Engineer: The target is thioredoxin, with this sequence: MKNIPVVEDHENILTLTDKNFQHQIRNRVVLVDFWAGWCVPCRMMAPVLNEIAGELSGNACVGKVDVEKYQGLAQRFRVRNIPTMVLFRNGKEVDRFVGVKTKEFLMSRISKAS

The starting minibinder is: GLSKKELEEMADVLVDEYGFSGYPGDPKKPLIPEEERTKEVKEAQKKYIIEHSEEFEESYRIILALQ

Folding the sequences together gives this model.
């Protein structure tokens, strides 16, 4: 197993919980990363998501759901593999991406949804 | 696309080296940490990756490029 460190989230990243999820994805574009600390490819995505969060402006942002803490959210959105990133626009899923993606790919998809 | 052998190599790397998780687990059950997976679970995960290879090929390419 590759030894990829856990990095601290950028301040602009939303920490999504069962309590705040619906409110936070309402009325904007949110790329939601479903992740877990034991997941090596999730840890590979963290610095990429940090860069994205620092570069986004306007009505778009990044949020993260820890599936160990919020299994109900993962089940609600039928997340079967992690990382899975689900793109929401105004509270509705408009796209999803399974596995590792580049910053350029994700930025393009976020822009298209905005 | 990838040959059968190349798809098997991709699945081996993604599951055994990088701990790709999730399906074929029951979507009603928690996702299984890599250290808790049996050989049978890992083989089912590899089969899933091969059957849905388009979903994983980009991840594989990116991971290999980071090596």
């Amino acid at each position: 197993m590759k030894n990829i460190p856990v990095v601290e989230d950028h301040e602009n990243i939303l920490t999504l919980t069962d309590k705040n999820f619906q409110h936070q994805i309402r009325n904007r574009v949110v790329l939601v990363d479903f992740w877990a600390g034991w997941c090596v490819p999730c840890r590979m995505m963290a610095p990429v998501l940090n860069e994205i969060a620092g570069e986004l402006s306007g009505n778009a942002c990044v949020g993260k759901v820890d599936v160990e803490k919020y299994q109900g959210l993962a089940q609600r959105f039928r997340v079967r593999n992690i990382p899975t990133m689900v793109l929401f626009r105004n509270g509705k899923e408009v796209d999803r991406f399974v596995g590792v993606k580049t910053k350029e790919f994700l930025m393009s998809r976020i822009s298209k949804a905005s | 696309g990838l040959s059968k052998k190349e798809l098997e190599e991709m699945a081996d790397v993604l599951v055994d080296e990088y701990g790709f998780s999730g399906y074929p687990g029951d979507p009603k059950k928690p996702l299984i940490p890599e250290e808790e997976r049996t050989k049978e679970v890992k083989e089912a995960q590899k089969k899933y990756i091969i059957e849905h290879s388009e979903e994983f090929e980009e991840s594989y390419r990116i991971i290999l490029a980071l090596q």

Analyst: Every structure and outcome here is a computed prediction, not an experimental measurement.

Engineer: Does the binder bind the target better with Y18K and L66I?

Analyst: No, it is predicted to bind worse. In the starting design, Tyr18 in the first helix rests against target Lys2 and Met44, while binder Leu66 in the third helix just grazes that methionine. The variant has no reliable bound arrangement. Trading an aromatic ring for a positive charge beside target Lys2 is a plausible cost, though the two substitutions cannot be separated. The starting design remains the current lead.

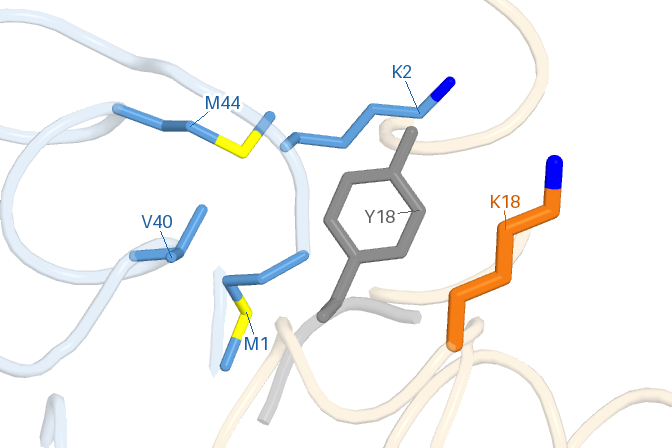
Y18K overlaid on the earlier pose near target Lys2 and Met44, with the old side chain gray, the new one orange and target residues blue. Dashes in these pictures mark polar contacts in a single prediction; only those that persist from model to model count as bonds in the text.

Engineer: Characterise the binding outcome of K29R with Y48G.

Analyst: Impaired binding is predicted, and the variant cannot be placed with confidence. Binder Lys29, in the long loop, only brushes target Gln75, and binder Tyr48, in the second helix, has no lasting contact, so the interface offers little explanation. Glycine removes a large side chain and favors helices poorly, which may unsettle the binder's own fold.

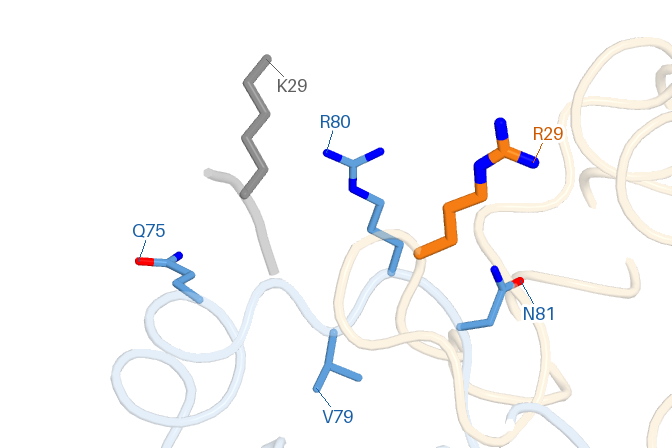
K29R overlaid on the earlier pose, with target Gln75 and Arg80.

Engineer: Determine whether binding rises after P27E and K29M.

Analyst: No, predicted binding stays about flat, and neither substitution is kept. Pro27 in the binder's loop lies against target Arg80, whereas glutamate hardly reaches it despite the opposite charge. Binder Met29 gives up the faint touch on target Gln75. Binder Lys28 also loses its backbone hydrogen bond to that glutamine, while binder Leu31 gains packing on target Asn81, which may offset the losses.

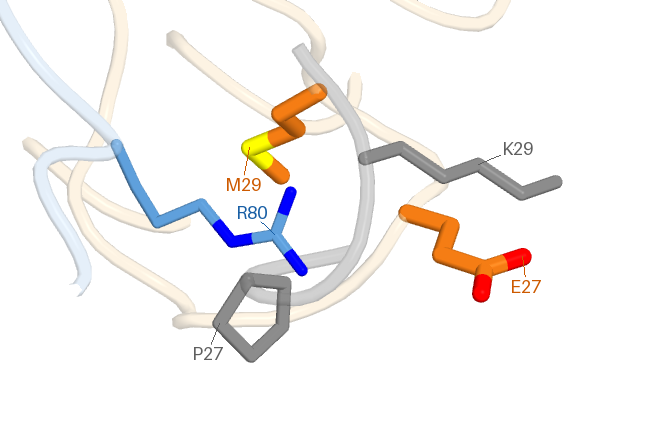
P27E and K29M with target Arg80, the old binder overlaid on the new pose.

Engineer: Would L31I and I62R disrupt binding to the target?

Analyst: Yes, the model has binding disrupted, with no dependable pose. The binder's loop residue Leu31 nestles among target Trp38, Val67, Arg80 and Ile82, and its third-helix Ile62 lies along target Val100, Lys101 and Thr102. Isoleucine branches closer to the backbone than leucine and may fit the first patch poorly. Arginine brings positive charge near target Lys101. Either could be responsible.

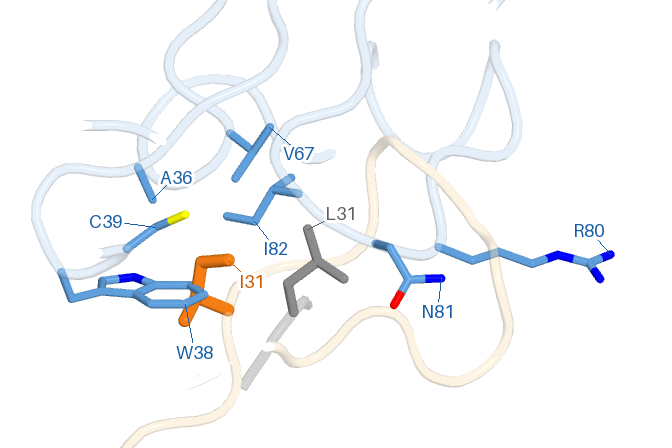
L31I overlaid on the earlier pose among target Trp38, Val67, Arg80 and Ile82.

Engineer: Is binding better with Y23R and I62D?

Analyst: No, it is expected to be worse. Binder Tyr23, in the loop, hydrogen bonds through its backbone to target Asn81. Arginine could in principle keep that bond, but would add positive charge near target Arg80. Aspartate at binder position 62 removes the hydrophobic surface that meets target Val100. These are inferences from the current lead, since the variant's placement is uncertain.

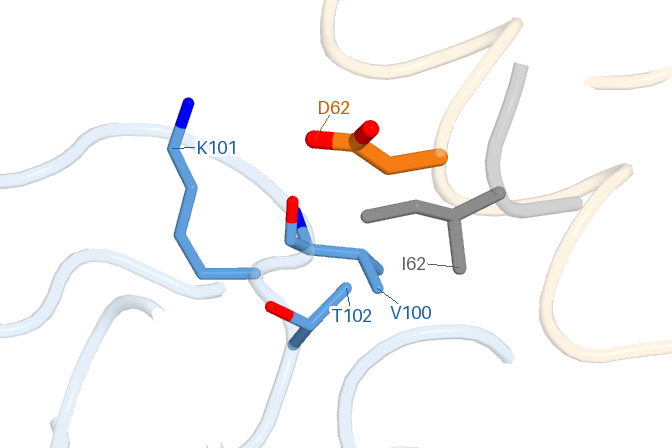
I62D with target Val100, Lys101 and Thr102.

Engineer: How would you characterise binding with P27L and P33F?

Analyst: As impaired, in the prediction. These binder loop prolines rest on the target, Pro27 against its Arg80 and Pro33 against its Trp38. No trustworthy pose shows where the larger replacements go. Proline restricts the backbone, so losing both may loosen the loop by more than added hydrophobic surface can repay.

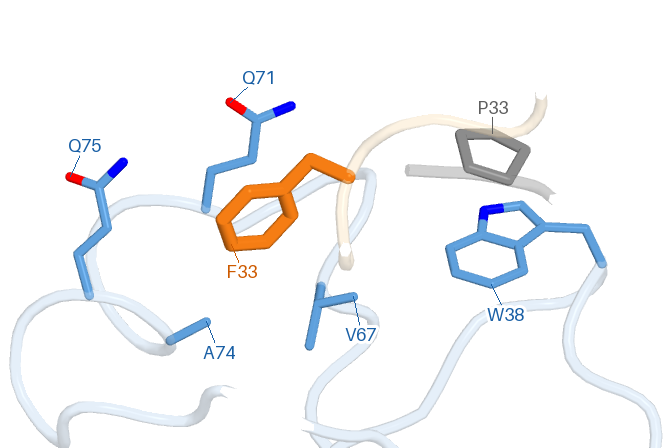
P33F overlaid on the earlier pose, with target Trp38 and Val67.

Engineer: Does binding rise after P30N and P33V?

Analyst: No, computed binding falls. In the binder's loop, Pro30 leans on target Gln71 and Pro33 on target Trp38, and the new contacts cannot be read reliably. Proline rings often stack well on tryptophan, which neither valine nor phenylalanine may reproduce here, although each comes with the loss of another proline.

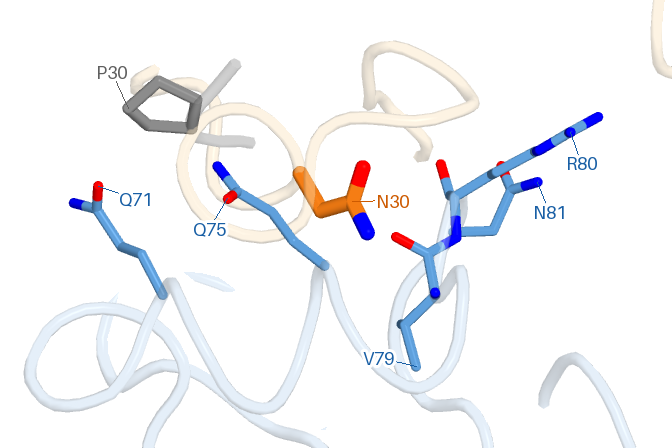
P30N overlaid on the earlier pose, with target Gln71 and Gln75.

Engineer: Would E17M, S21I and I62Q together disrupt binding?

Analyst: Yes, disruption is predicted, without a clear bound structure. Binder Glu17, in the first helix, makes a backbone-to-backbone hydrogen bond with target Lys2, which methionine need not break. Binder Ser21, in the loop, skims target Arg80, Asn81 and Ile82, where a bulkier isoleucine might crowd. Glutamine makes binder position 62 polar beside target Val100. The blame cannot be assigned to any one of them.

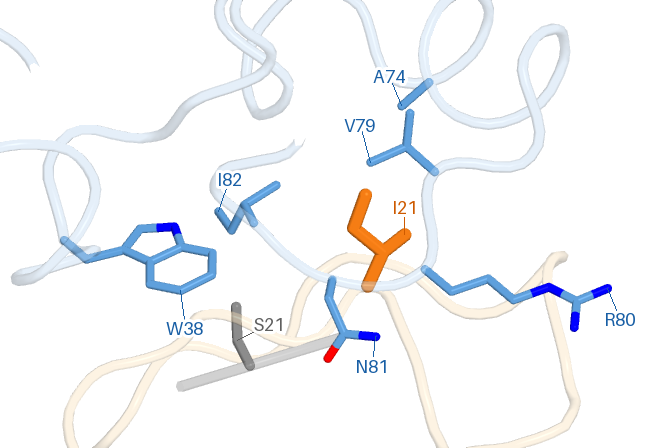
S21I overlaid on the earlier pose, with target Trp38, Arg80, Asn81 and Ile82.

Engineer: Does the binder do better with P24Y, G25D and L66M?

Analyst: Yes, it is predicted to bind better, and this variant becomes the current lead. The binder's loop residues Pro24 and Gly25 make no stable contact. The new Tyr24 lies against target Arg80, a pairing that suits an aromatic ring, while binder Asp25 still has no partner. Binder Met66 settles onto target Met44, which leucine only grazes, perhaps thanks to its longer, flexible chain. Either new contact could contribute.

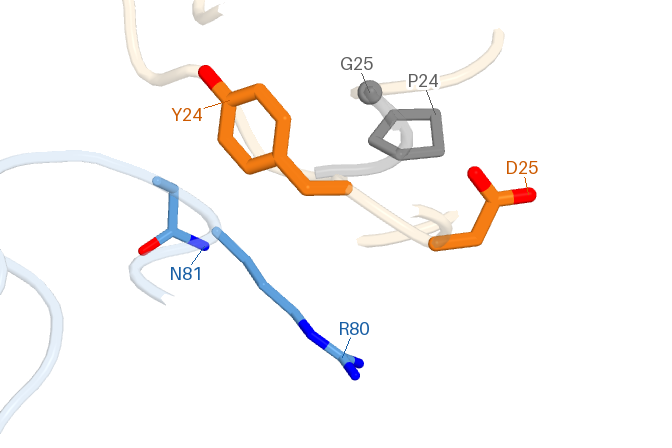
P24Y and G25D with target Arg80 and Asn81.

Engineer: Characterise the outcome of F20Y, Y24T and K28I.

Analyst: Modelled binding is impaired. All three sit in the binder's loop. Tyr20 meets target Pro41 as phenylalanine does, and Ile28 brushes target Gln71 where lysine now has no steady contact. Binder Thr24 makes a backbone hydrogen bond to target Arg80 but lacks the ring's packing. Farther away, binder Glu58 loses its salt bridge to target Lys101. Those losses may outweigh the packing that binder Leu31 gains on target Asn81.

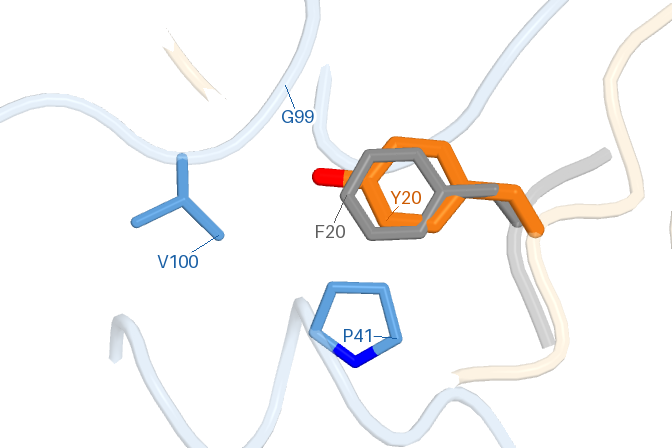
F20Y with target Pro41, Gly99 and Val100.

Engineer: Determine whether binding rises after F20W and K29I.

Analyst: Yes, predicted binding rises sharply, making this the current lead. The substituted loop residues hardly explain it: binder Trp20 only skims target Asn81, whereas phenylalanine rests on target Pro41, and binder position 29 has no steady contact before or after. The gains lie elsewhere. Binder Tyr24 adds a backbone-to-backbone hydrogen bond with target Arg80, binder Asp25 forms a salt bridge with the same arginine, and binder Ile63 reaches target Val100. The pair may help the loop adopt a better-fitting shape.

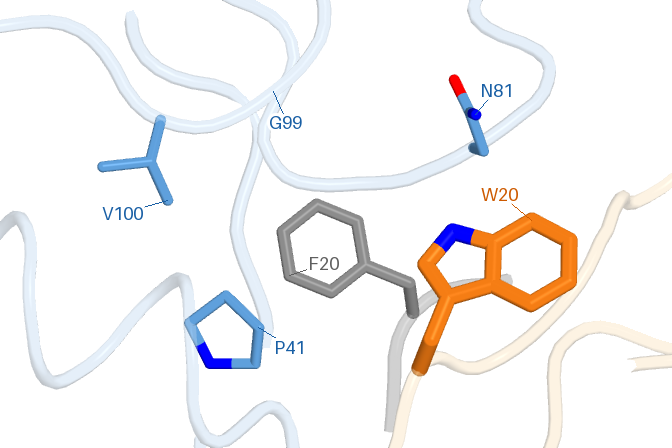
F20W with target Pro41, Asn81, Gly99 and Val100.

Engineer: Would Y24W and E34A disrupt binding?

Analyst: Yes, binding is expected to suffer. Binder Tyr24 now fits against target Ala74, Val79 and Arg80, alongside its backbone bond. Tryptophan touches these residues and target Gln75 only lightly and lacks that bond, suggesting the larger ring does not seat properly. Alanine also removes the contact between Glu34 in the binder's loop and target Met1.

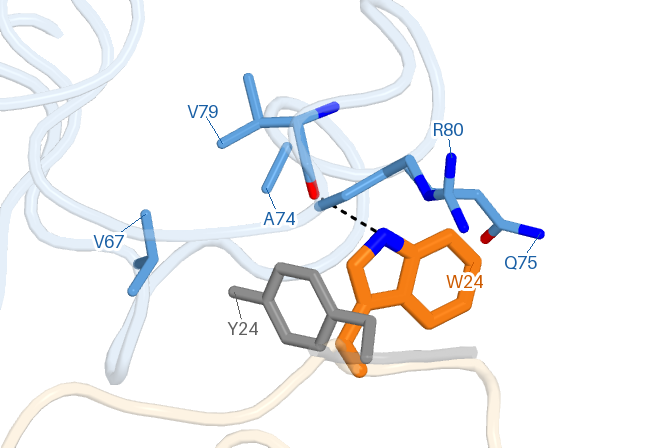
Y24W with target Ala74, Gln75, Val79 and Arg80.

Engineer: Does it bind better with I32F, E34V and I63S?

Analyst: No, far worse by prediction, and no convincing pose emerges. In the binder's loop, Ile32 grazes target Trp38 and Glu34 rests on target Met1. In its third helix, Ile63 sits against target Met44 and Val100. Small, polar serine is a poor match for those hydrophobic side chains, though the loop substitutions may share the blame.

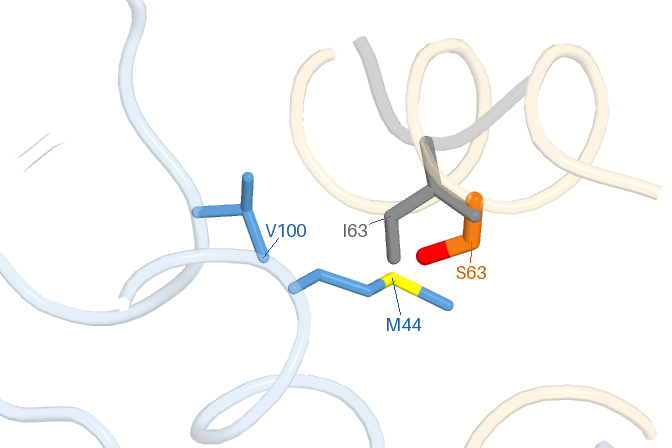
I63S with target Met44 and Val100.

Engineer: What is the binding outcome of I29Y with I32K?

Analyst: Severely impaired binding is predicted. Locally little changes: binder position 29 still lacks a steady contact, and binder Lys32 brushes target Trp38 as isoleucine does. However, binder Tyr24 loses its packing on target Arg80, even as binder Tyr23 gains a backbone bond to that arginine and binder Trp20 meets target Gly99. The loop may be rearranging unfavorably, but the contacts only partly explain so large a drop.

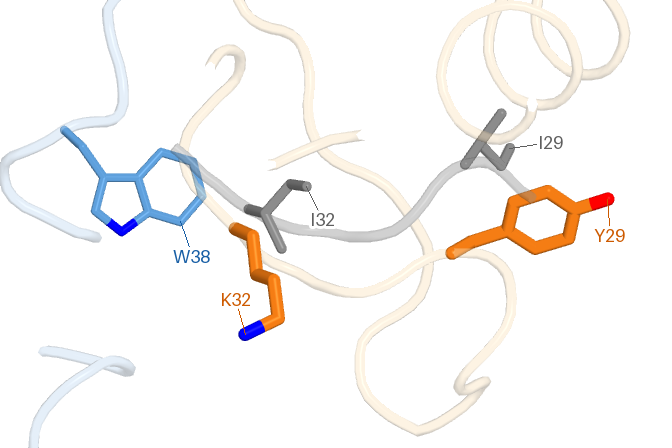
I32K and I29Y with target Trp38.

Engineer: Does binding rise after D25K and I62M?

Analyst: No, it falls steeply in the model, leaving the pose uncertain. Binder Asp25 lies against target Arg80 and forms a salt bridge with it, so lysine would turn attraction into repulsion. Methionine keeps binder position 62 hydrophobic but changes the shape offered to target Val100, Lys101 and Thr102. The charge reversal is a natural suspect, though it is not isolated.

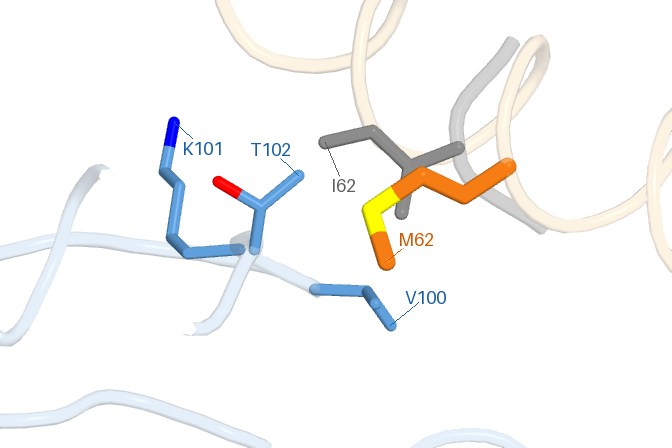
I62M with target Val100, Lys101 and Thr102.

Engineer: Would D25G and E34V disrupt binding to the target?

Analyst: Yes, predicted binding is badly disrupted. Binder Val34 preserves the contact with target Met1, but binder Gly25 loses both packing and salt bridge with target Arg80. Binder Ser21 and Tyr23 also stop packing against target Trp38 and Asn81, respectively. New contacts from binder Trp20 to target Pro41, Gly99 and Val100 apparently do not compensate.

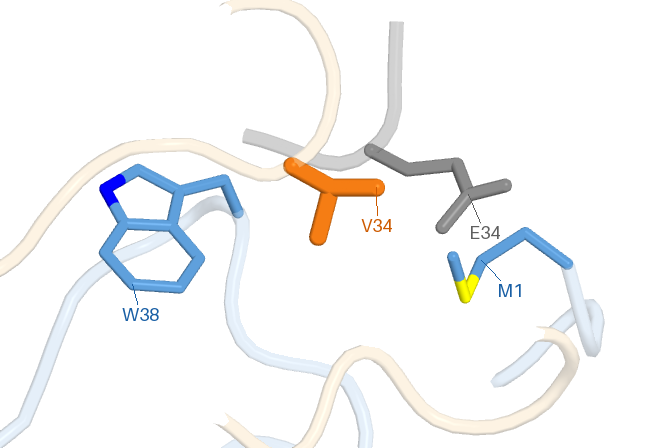
E34V with target Met1 and Trp38.

Engineer: Is binding better when D25G is paired with R37M?

Analyst: No, it is computed to be far worse than the current lead. Methionine drops the light touch of the binder's loop residue Arg37 on target Trp38. Glycine again removes the salt bridge to target Arg80, and binder Tyr24 loses its backbone bond there. Binder Trp20 gains target Pro41 and Val100, and binder Leu31 gains target Val67, without rescuing it. Every variant that replaces Asp25 drops heavily, which suggests its charge pairing matters.

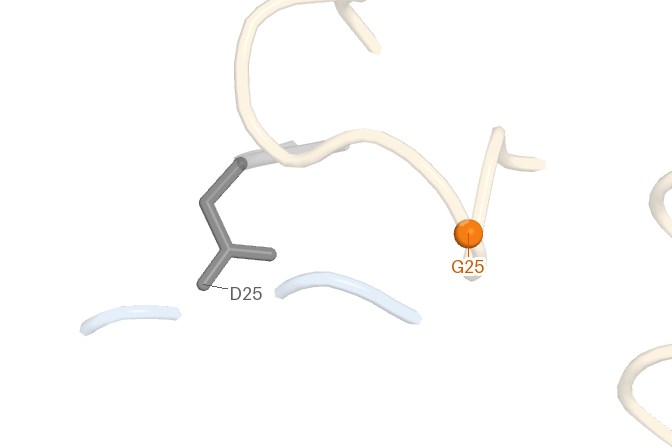
D25G, the old binder overlaid on the new pose, with no target residue near enough to draw.

Engineer: Characterise the binding outcome of D12K and S53P.

Analyst: Improved binding is predicted, and this variant becomes the current lead. Binder position 12 lies in the first helix and position 53 in the third. Neither has a steady target contact before or after, so contacts do not explain the gain. Lysine might improve the balance of charge on an acidic binder, and proline might stiffen the local backbone, but both ideas are conjecture.

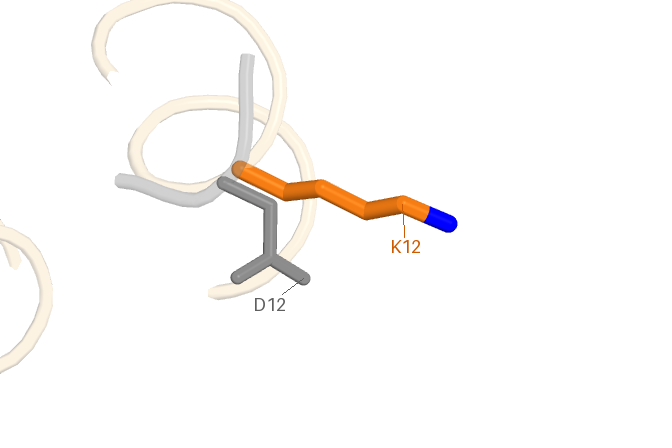
D12K, with no target residue close enough to show.

Engineer: Determine whether binding rises after E17W, E34T and E58Q.

Analyst: No, predicted binding falls a long way, and the binder shifts on the target. Binder Trp17 spreads over target Lys2, Val40, Pro41 and Met44, without the former backbone bond to Lys2. Binder Tyr18 moves from target Lys2 and Met44 to target Pro41, Pro83 and Gly99, perhaps displaced by the tryptophan. Binder Gln58 exchanges the salt bridge for packing on target Lys101 and Phe105 and a hydrogen bond to the backbone of target Thr102. Binder Thr34 loses target Met1, and binder Ser21 loses target Trp38. The new packing seems a poor trade for the original arrangement.

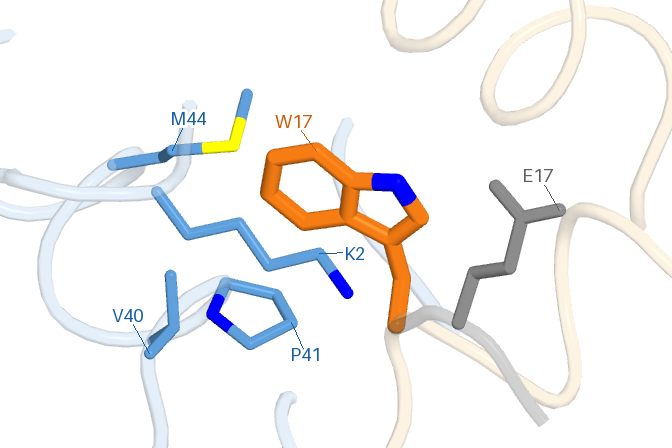
E17W with target Lys2, Val40, Pro41 and Met44, the old binder overlaid on the new pose.

Engineer: Which design is best overall?

Analyst: The current lead, carrying D12K, F20W, P24Y, G25D, K29I, S53P and L66M. It is predicted to bind far better than the start, with a confidently modelled interface. Its sequence is: GLSKKELEEMAKVLVDEYGWSGYYDDPKIPLIPEEERTKEVKEAQKKYIIEHPEEFEESYRIILAMQ

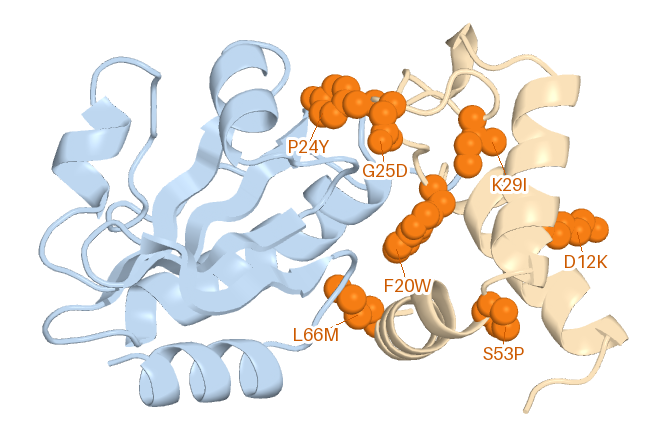
The whole final complex, with the target pale blue, the binder pale orange and side chains that differ from the start as orange spheres.

Engineer: What does this target want from a binder?

Analyst: The predictions favor a loop fitted around target Arg80, with binder Tyr24 supplying a ring and a backbone bond, Asp25 a negative charge, and Tyr23 further packing. Around target Trp38, they favor the binder's small Ser21, aliphatic Leu31 and rigid Pro33. Binder Trp20 rests on target Pro41 and Val100 in the final design, though its contacts vary between models.

On the helices, they favor hydrophobic side chains: binder Tyr18, Ile63 and Met66 against target Met44, and binder Ile62 and Ile63 against target Val100. Polar links complete the fit, with acidic binder Glu58 pairing with target Lys101, and binder Glu17 and Ser59 bonding to the backbones of target Lys2 and Val100, respectively.

They disfavor variants that remove the binder's charge at 25, swap its Tyr24 for threonine or tryptophan, replace its Ile62 or Pro33, add bulk at 17 or 21, or put polar groups on the hydrophobic contacts. Because substitutions always come in groups, each single-position preference remains an inference. Overall, the predictions favor adding contacts while keeping the hold on target Arg80, Trp38, Met44 and Lys101 intact.